The target was a bacterial aminomethyltransferase.

Target sequence: MVDNMGLKRTPLYEIHRELGARLVPFAGWEMPVRYSSIVEEHMAVRKHCGIFDVSHMGEIECVGSEADRALNYLTCNDVSKLVPGKAQYTAITNERGGVVDDIIIYMMSPGRYLLCVNAANIEKDFSWLSSHNKFDAEFLNRSDEFGQIAIQGPKAVNIAESVLCLDIDSQLKYFHHMSGEYGGEKIIIARTGYTGEDGVEVFIPAGAAKDLWDKLMEADSDLKPCGLGARDTLRLEAALPLYGHELRDDITALESGIGIFVKIDKGNFMGSDILKRQKEEGVKRKLVGFKVLASGIVRENSMIYAEGGEEIGFVTSGTKTPFLDAPIGLAILDVNYSKIGTEIFAEVRGKKIKCEVVKRPFYKRN

Starting binder sequence: MSFLIRLLNDDDDDDDDDDLDDAFDKLIQALLDGDDVDDIDNMTEEEKEALIQYARKNGYSEFQLAAMLFS

Modelled complex:
Amino acid sequence: MVDNMGLKRTPLYEIHRELGARLVPFAGWEMPVRYSSIVEEHMAVRKHCGIFDVSHMGEIECVGSEADRALNYLTCNDVSKLVPGKAQYTAITNERGGVVDDIIIYMMSPGRYLLCVNAANIEKDFSWLSSHNKFDAEFLNRSDEFGQIAIQGPKAVNIAESVLCLDIDSQLKYFHHMSGEYGGEKIIIARTGYTGEDGVEVFIPAGAAKDLWDKLMEADSDLKPCGLGARDTLRLEAALPLYGHELRDDITALESGIGIFVKIDKGNFMGSDILKRQKEEGVKRKLVGFKVLASGIVRENSMIYAEGGEEIGFVTSGTKTPFLDAPIGLAILDVNYSKIGTEIFAEVRGKKIKCEVVKRPFYKRN
Amino acid sequence: MSFLIRLLNDDDDDDDDDDLDDAFDKLIQALLDGDDVDDIDNMTEEEKEALIQYARKNGYSEFQLAAMLFS
């Protein structure tokens, strides 16, 4: 569905209007940034449960006798470790070891995989995967067939169980998925999220998404709808990367702080020669977390300087969250200035703002 | 040699009551900071589950760790 300004609309668009959401352009979609306040929505996820429309994310299917080989070549993690019911975080990498997109791969059955891809990258990823595939497998863009709903927070699994009539807590391991039915339609339930909290992400046929959302909202009076504002503050508080921020095609997967998912020993893959060399020799720049020691919020793309005035990197993300007593951010820095405790200076409107490199994540549950 | 045994050997002082807890804290923080932990693929399923249980009890996000351990 497309609005009168050329923006796409999810299957839940009318619900967002009915709930009074503030809608903004995002990745070509008309998406809720908030329904109430970003702070209230963030706190609902940390304390109770939040529900998110993430139907703007893409779904790409990979099928064929060599689907595992295709994915293992095109992505940096080890696809041979997947079994049916397991999910895997990974990156599509380019020839320079940069990140085309970060994705989750779900193994459905032998020779059949589903990929969840970032909304802004659906067409890019589909074109990249299809044009670089050398194996007996096919990529199919299924994005228009699905809605996707995330339910996140300490009560999320219990709420999802009551509505879906499934035993999720005892039968669905973290970073796994299971099949279910809702209203006669097949659904996929993954024990994954983008908040640092427990929860599920549900893939459902687009035509059934509205009914599921309404049933989840009815099931618990403290459940809050959450927009893209809270999604960003929640992920950043947990120090999770965002494509276009921490992850880019000109920053390698090892520089970007996702190196644990780069499996050099699996064999050759796109960009593996560059990444192997970086692993052996060390990176020259890397992702760090920082806190702001002065007043003010430090924003994306602010330049970062050492105490002596040398330019040493740039900010990729910055915000203030309800739990933290100081603003925080993520940055790519010269590796020589990346140790915990290092004082760094972010330039905001001509002023150098004192910050400190700190451990990640910024939030630890009591 | 077990991955946990190598961690304990790096931290082997006379205060034995917390040696396993100290090893778990170091490993968890290295993973969360994005450090390269070379031997994570050599952990047994029992070791991974023990780490997850420790993380839950001690305020770490077991859900972020699950992506790294089981992905």

All structures and outcomes described here were predicted rather than measured, and real binding may differ.

Following L32K+G59Q+Y60F+A66G, predicted binding to the target was greatly reduced. In the starting binder, Leu32 had rested against target Pro361, Tyr60 against target Lys364 and Ala66 against target Tyr174, while Gly59 shared a backbone hydrogen bond with target Arg365. The altered binder could not be placed reliably, and no single change could be blamed. The starting design remained the current lead.

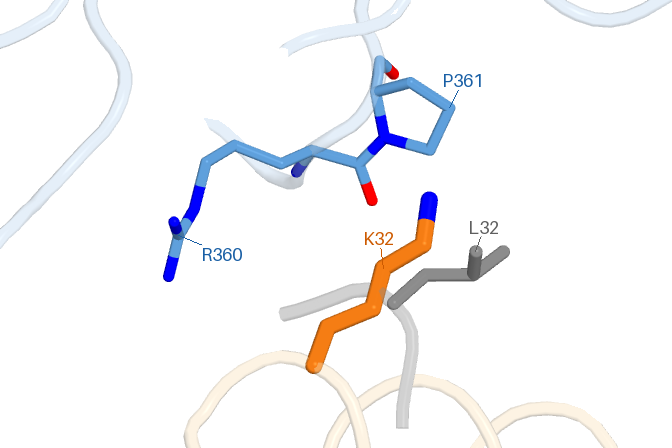
L32K is overlaid on the earlier pose near target Arg360 and Pro361, with the old side chain gray, the new one orange and target residues blue. Throughout, dashed lines are the polar contacts of just the one model drawn; the text goes by what most predictions agree on, which may be fewer bonds.

Adding D33W+A67Y to the binder was expected to make binding weaker. Binder Asp33 had hydrogen bonded to target Arg360, and binder Ala67 had touched target Phe175. Two bulky rings may have been hard to accommodate, but the new arrangement was too uncertain to tell, and both changes were dropped.

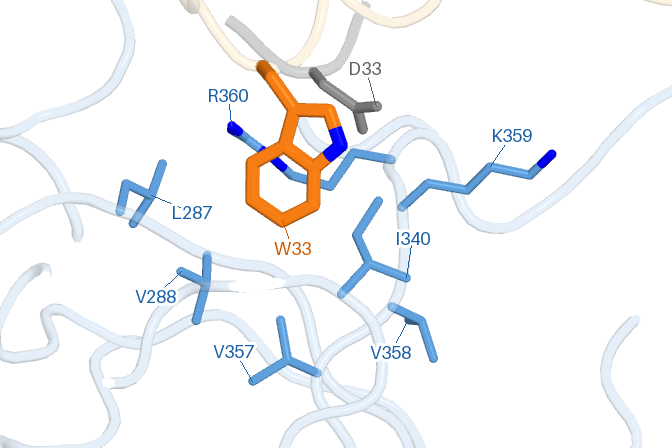
D33W is shown with target residues including Ile340, Lys359 and Arg360.

L31F+G34R was predicted to weaken binding severely. Binder Leu31 had made a hydrophobic contact with target Ile260, while binder Gly34, in a loop, only grazed target Gly257 and Arg360. Both changes added bulk and one added positive charge, but without a dependable structure the cause stayed unresolved. Neither was kept.

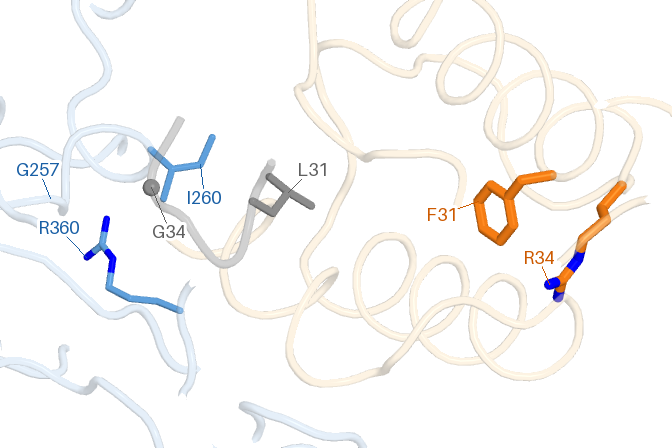
G34R and L31F are overlaid on the earlier pose beside target Gly257, Ile260 and Arg360.

Following D33Y+S71N, modelled binding was reduced. The changes replaced the binder aspartate that bonded to target Arg360 and the terminal serine, which had touched target Gln88 and Phe261 and hydrogen bonded to the backbone of target Tyr89. No trustworthy placement emerged to explain the loss, and the current lead stood.

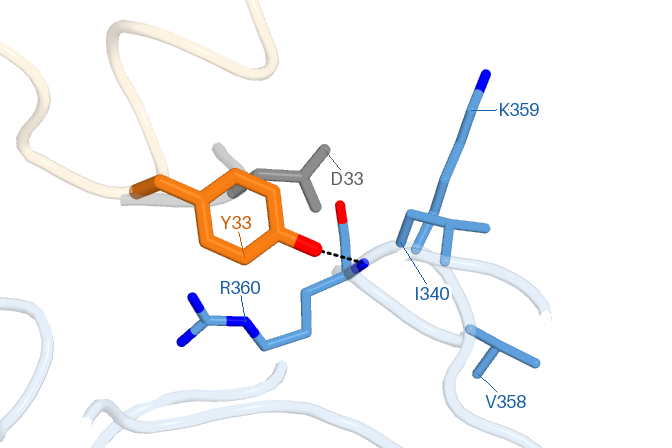
D33Y is shown with target Ile340, Val358, Lys359 and Arg360.

Adding F63Q was expected to make binding tighter. Phe63, in the binder's fifth helix, had lain against target Tyr174, Glu197 and Asp198. Glutamine kept the tyrosine contact, reached target Thr192, and hydrogen bonded to target Asp198 and the backbones of Gly193 and Gly199. Its amide probably satisfied polar groups that a phenyl ring could only cover. Elsewhere, binder Asp33 gained a salt bridge to target Arg360, while binder Asn58 lost its bond to target Lys364. This design became the current lead.

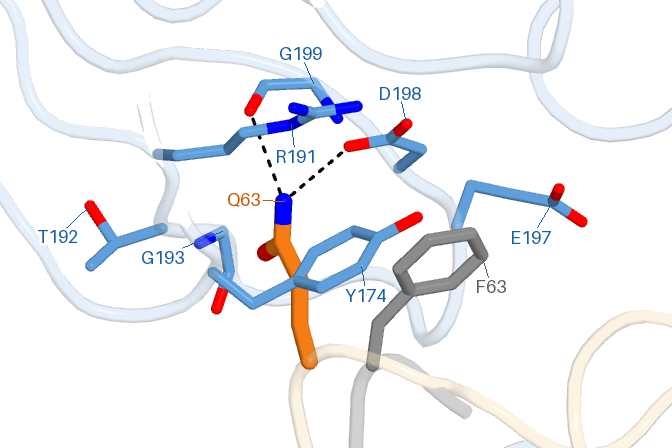
F63Q is shown among target residues including Tyr174, Thr192, Gly193, Asp198 and Gly199.

D41Y weakened predicted binding. Asp41, in the binder's third helix, had formed a salt bridge with target Lys263, whereas tyrosine merely brushed that lysine and target Ile260. The neutral ring apparently offered too little packing to repay the lost charge pair, so aspartate was retained.

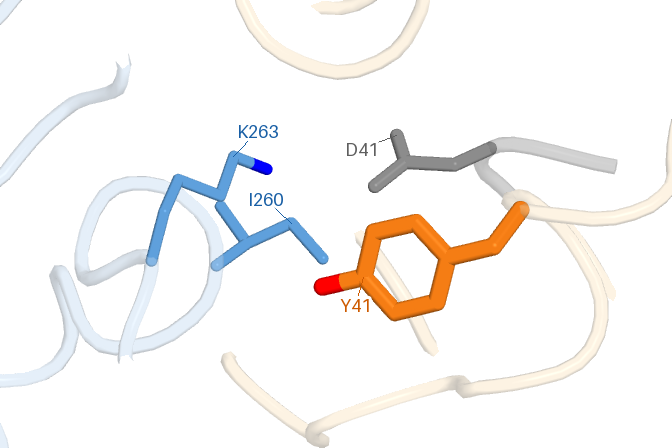
D41Y is shown beside target Ile260 and Lys263.

Following L32Y+D33Q+A67M+S71T, computed binding was enhanced. In the binder's second helix, Tyr32 kept the contact with target Pro361 and added packing and a backbone hydrogen bond with target Arg360. Binder Gln33 gave up the salt bridge to that arginine but still hydrogen bonded to it, and lay against both it and target Lys359.

Near the binder's other end, Met67 touched target Tyr89 as well as Phe175 and Phe261, which alanine had already reached. A flexible, nonpolar side chain plausibly suited this aromatic cluster. Binder Thr71 exchanged a backbone hydrogen bond to target Gln88 for packing against Gln88 and Phe175. The gain could not be assigned to one change, and all four entered the current lead.

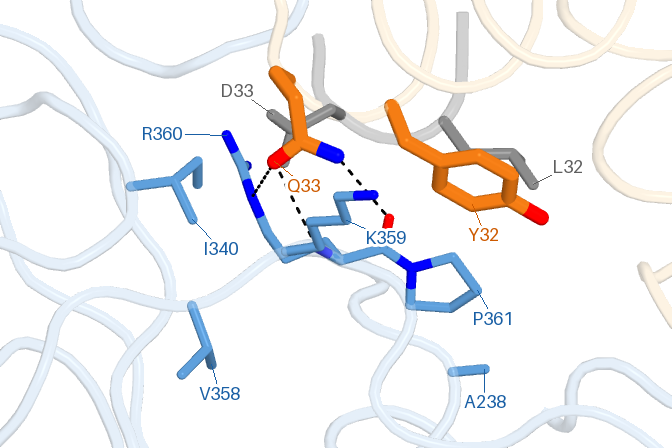
D33Q and L32Y are shown with target residues including Lys359, Arg360 and Pro361.

Introducing M68A was expected to make binding much weaker. Binder Met68 had leaned on target Phe261, but alanine scarcely reached that ring or target Ile260. Shortening the side chain probably left hydrophobic surface uncovered, and methionine was kept.

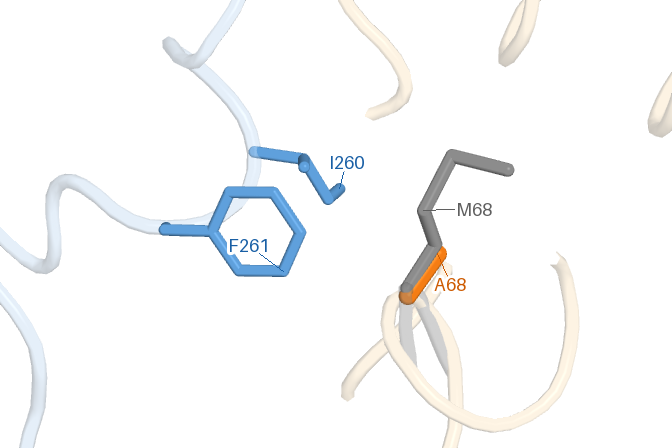
M68A is shown beside target Ile260 and Phe261.

Y60I+Q64I had essentially no effect on predicted binding. Binder Ile60 preserved the contacts with target Pro361 and Lys364. Binder Ile64 lost glutamine's hydrogen bond to the backbone of target Ala238, but touched target Gly196 as well as Leu240. Farther away, binder Asp25 gained a salt bridge to target Lys359, while binder Gln33 lost hydrogen bonds to target Arg360. Gains and losses may have cancelled, and the current lead was unchanged.

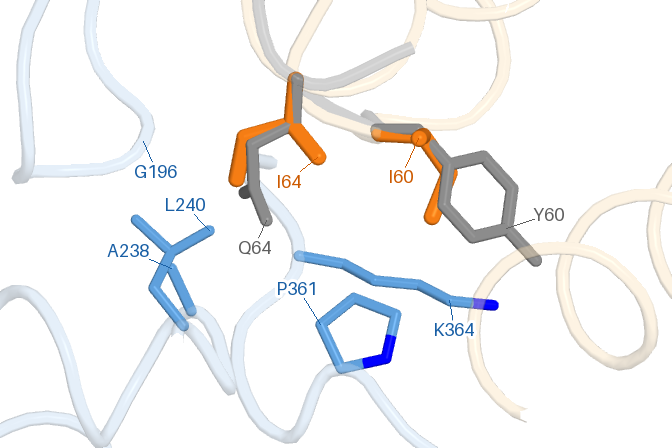
Q64I and Y60I are shown with target Gly196, Ala238, Leu240, Pro361 and Lys364.

Following Y32E+Q33Y+Q63S+Q64Y, predicted binding was sharply reduced. The binder lost the ring that had lain against target Arg360 and Pro361, along with three glutamines that had hydrogen bonded to the target's backbone. Any of these losses could have mattered, but the modelled complex was unreliable. The design was set aside.

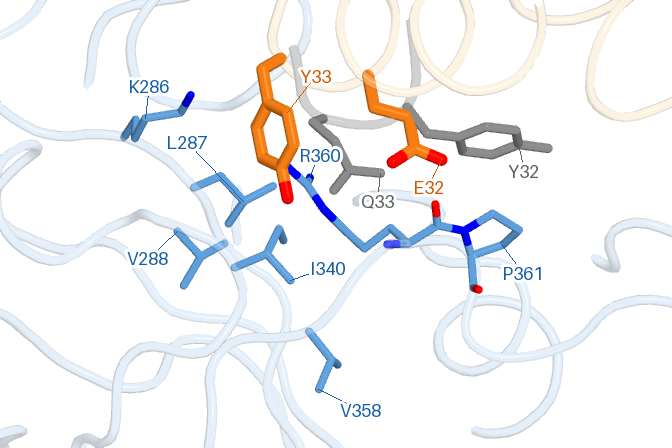
Q33Y and Y32E are overlaid on the earlier pose near target residues including Ile340, Arg360 and Pro361.

Adding D22A+I52V+Q63N+M67K was expected to make binding far weaker. Binder Asp22 and Ile52 had no persistent target contacts in the current lead, which cast suspicion on the other two positions. Binder Asn63 may have been too short to reach target Gly193 and Gly199, and binder Lys67 would have brought a charge to the aromatic cluster. No reliable structure supported either inference, and none of the changes was kept.

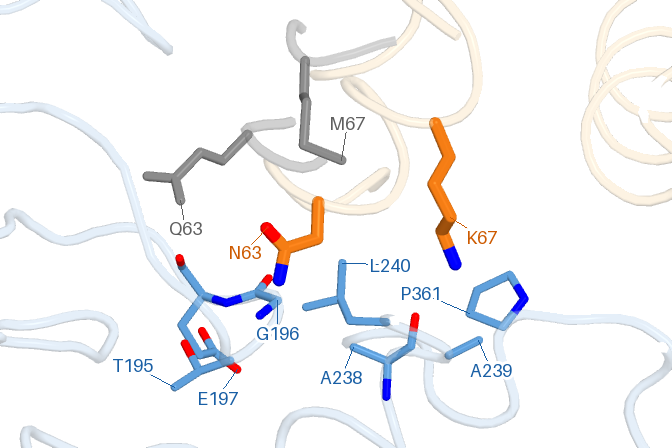
Q63N and M67K are overlaid on the earlier pose with target residues including Gly196, Glu197, Ala238 and Leu240.

Q29L+Y60F+S61K+M68K greatly weakened computed binding. Binder Gln29 had touched target Lys359, and binder Tyr60 had touched target Pro361 and Lys364. The new lysines replaced a serine bonded to the backbone of target Gly196 and a methionine resting on target Phe261. Long, charged side chains may have suited neither site, although the binder's position was too uncertain to confirm this. The current lead stood.

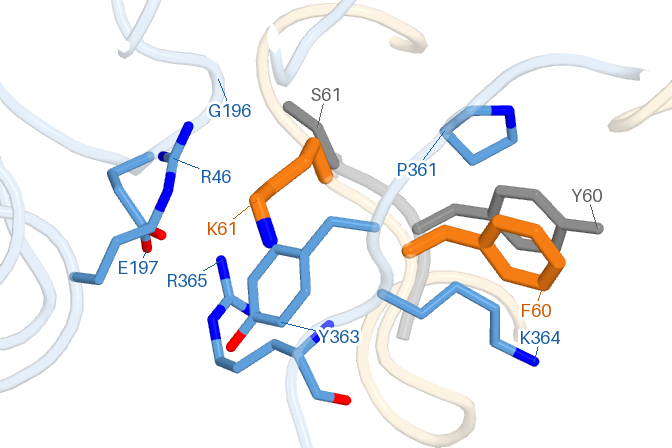
S61K and Y60F are shown with target residues including Gly196, Glu197, Pro361 and Lys364.

Following E62L, modelled binding was strongly reduced. Binder Glu62 had both lain against target Tyr174 and hydrogen bonded to it. Leucine kept the packing, touched target Asp198 and gained a backbone bond to target Gly196, but its side chain could not hydrogen bond. Elsewhere, binder Arg56 paired with target Asp169 yet approached the like-charged target Arg191, and binder Leu31 and Gln33 lost contacts. The glutamate may therefore have helped to orient the whole binder, and it was retained.

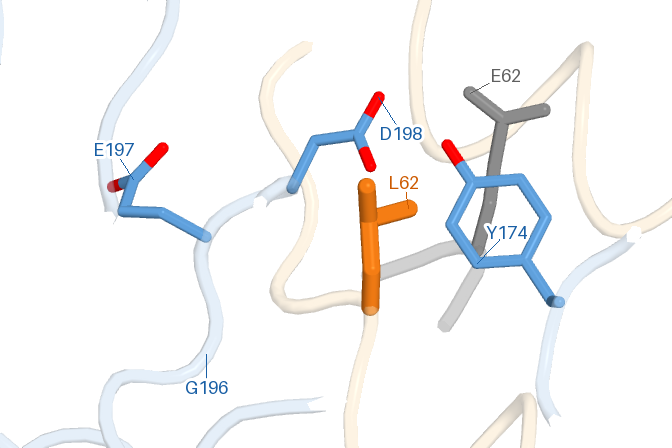
E62L is shown with target Tyr174, Gly196, Glu197 and Asp198.

Adding G34D+I40V was expected to make binding tighter. Where glycine had hardly engaged the target, binder Asp34 lay against target Gly257 and hydrogen bonded to the backbones of target Gly259 and Ile260, as a carboxylate readily does with exposed backbone NH groups. Binder Val40 kept isoleucine's contact with target Ile260, while binder Met68 lost its contact with target Phe261. The new bonds offered a plausible explanation, but neither change was tested alone. Both entered the current lead.

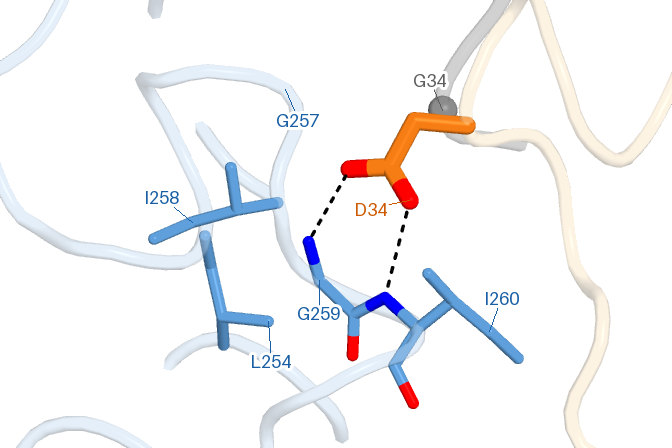
G34D is shown with target Leu254, Gly257, Ile258, Gly259 and Ile260.

D35E had no appreciable effect on predicted binding. Binder Asp35 had formed a salt bridge with target Lys286, whereas the longer glutamate found no lasting partner. Binder Asp34 meanwhile gained a hydrogen bond to the backbone of target Ile258. Either this compensated or the bridge had contributed little, and the change was not adopted.

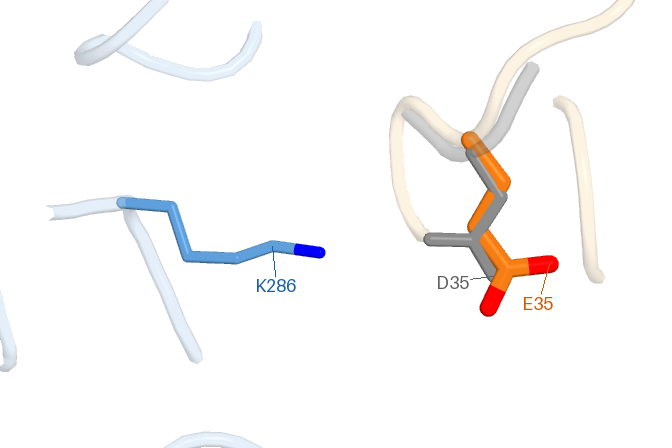
D35E is shown beside target Lys286.

The best design overall carried L32Y+D33Q+G34D+I40V+F63Q+A67M+S71T. It was predicted to bind far better than the starting binder, and its interface was modelled with confidence.

Final binder sequence: MSFLIRLLNDDDDDDDDDDLDDAFDKLIQALYQDDDVDDVDNMTEEEKEALIQYARKNGYSEQQLAMMLFT

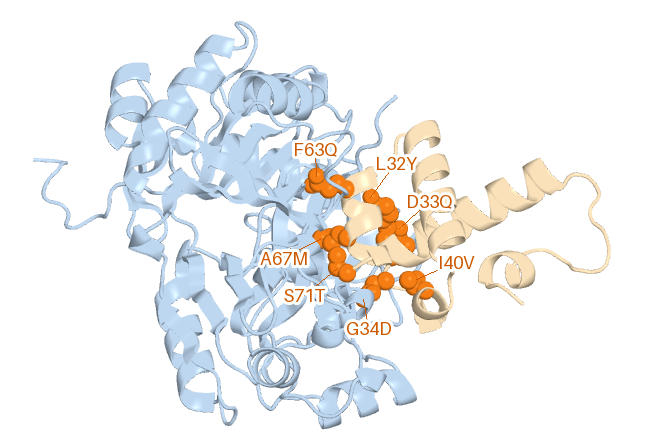
The final complex is shown with the target pale blue, the binder pale orange and the side chains that differ from the start as orange spheres.

Taken together, the predictions favored polar side chains that could hydrogen bond to the target's backbone. The clearest case was binder Gln63, facing target Gly193 and Gly199. Binder Asp34, beside target Gly259 and Ile260, and binder Gln33, joining Tyr32 against target Arg360, fitted the same pattern, although both arrived with other changes. Acidic side chains were preferred at binder position 62, for target Tyr174, and at position 41, for target Lys263. Methionines at binder positions 67 and 68 suited the region around target Phe261, though the first was never tested alone and the second lost its direct contact in the final design.

The predictions disfavored leucine at binder position 62, tyrosine at 41 and alanine at 68. Less certainly, they argued against aromatic rings at 33, shorter polar side chains at 63 and lysines in the hydrophobic contacts, all of which appeared only in combinations. Glutamate at 35 and the pair of isoleucines at 60 and 64 were tolerated without predicted benefit.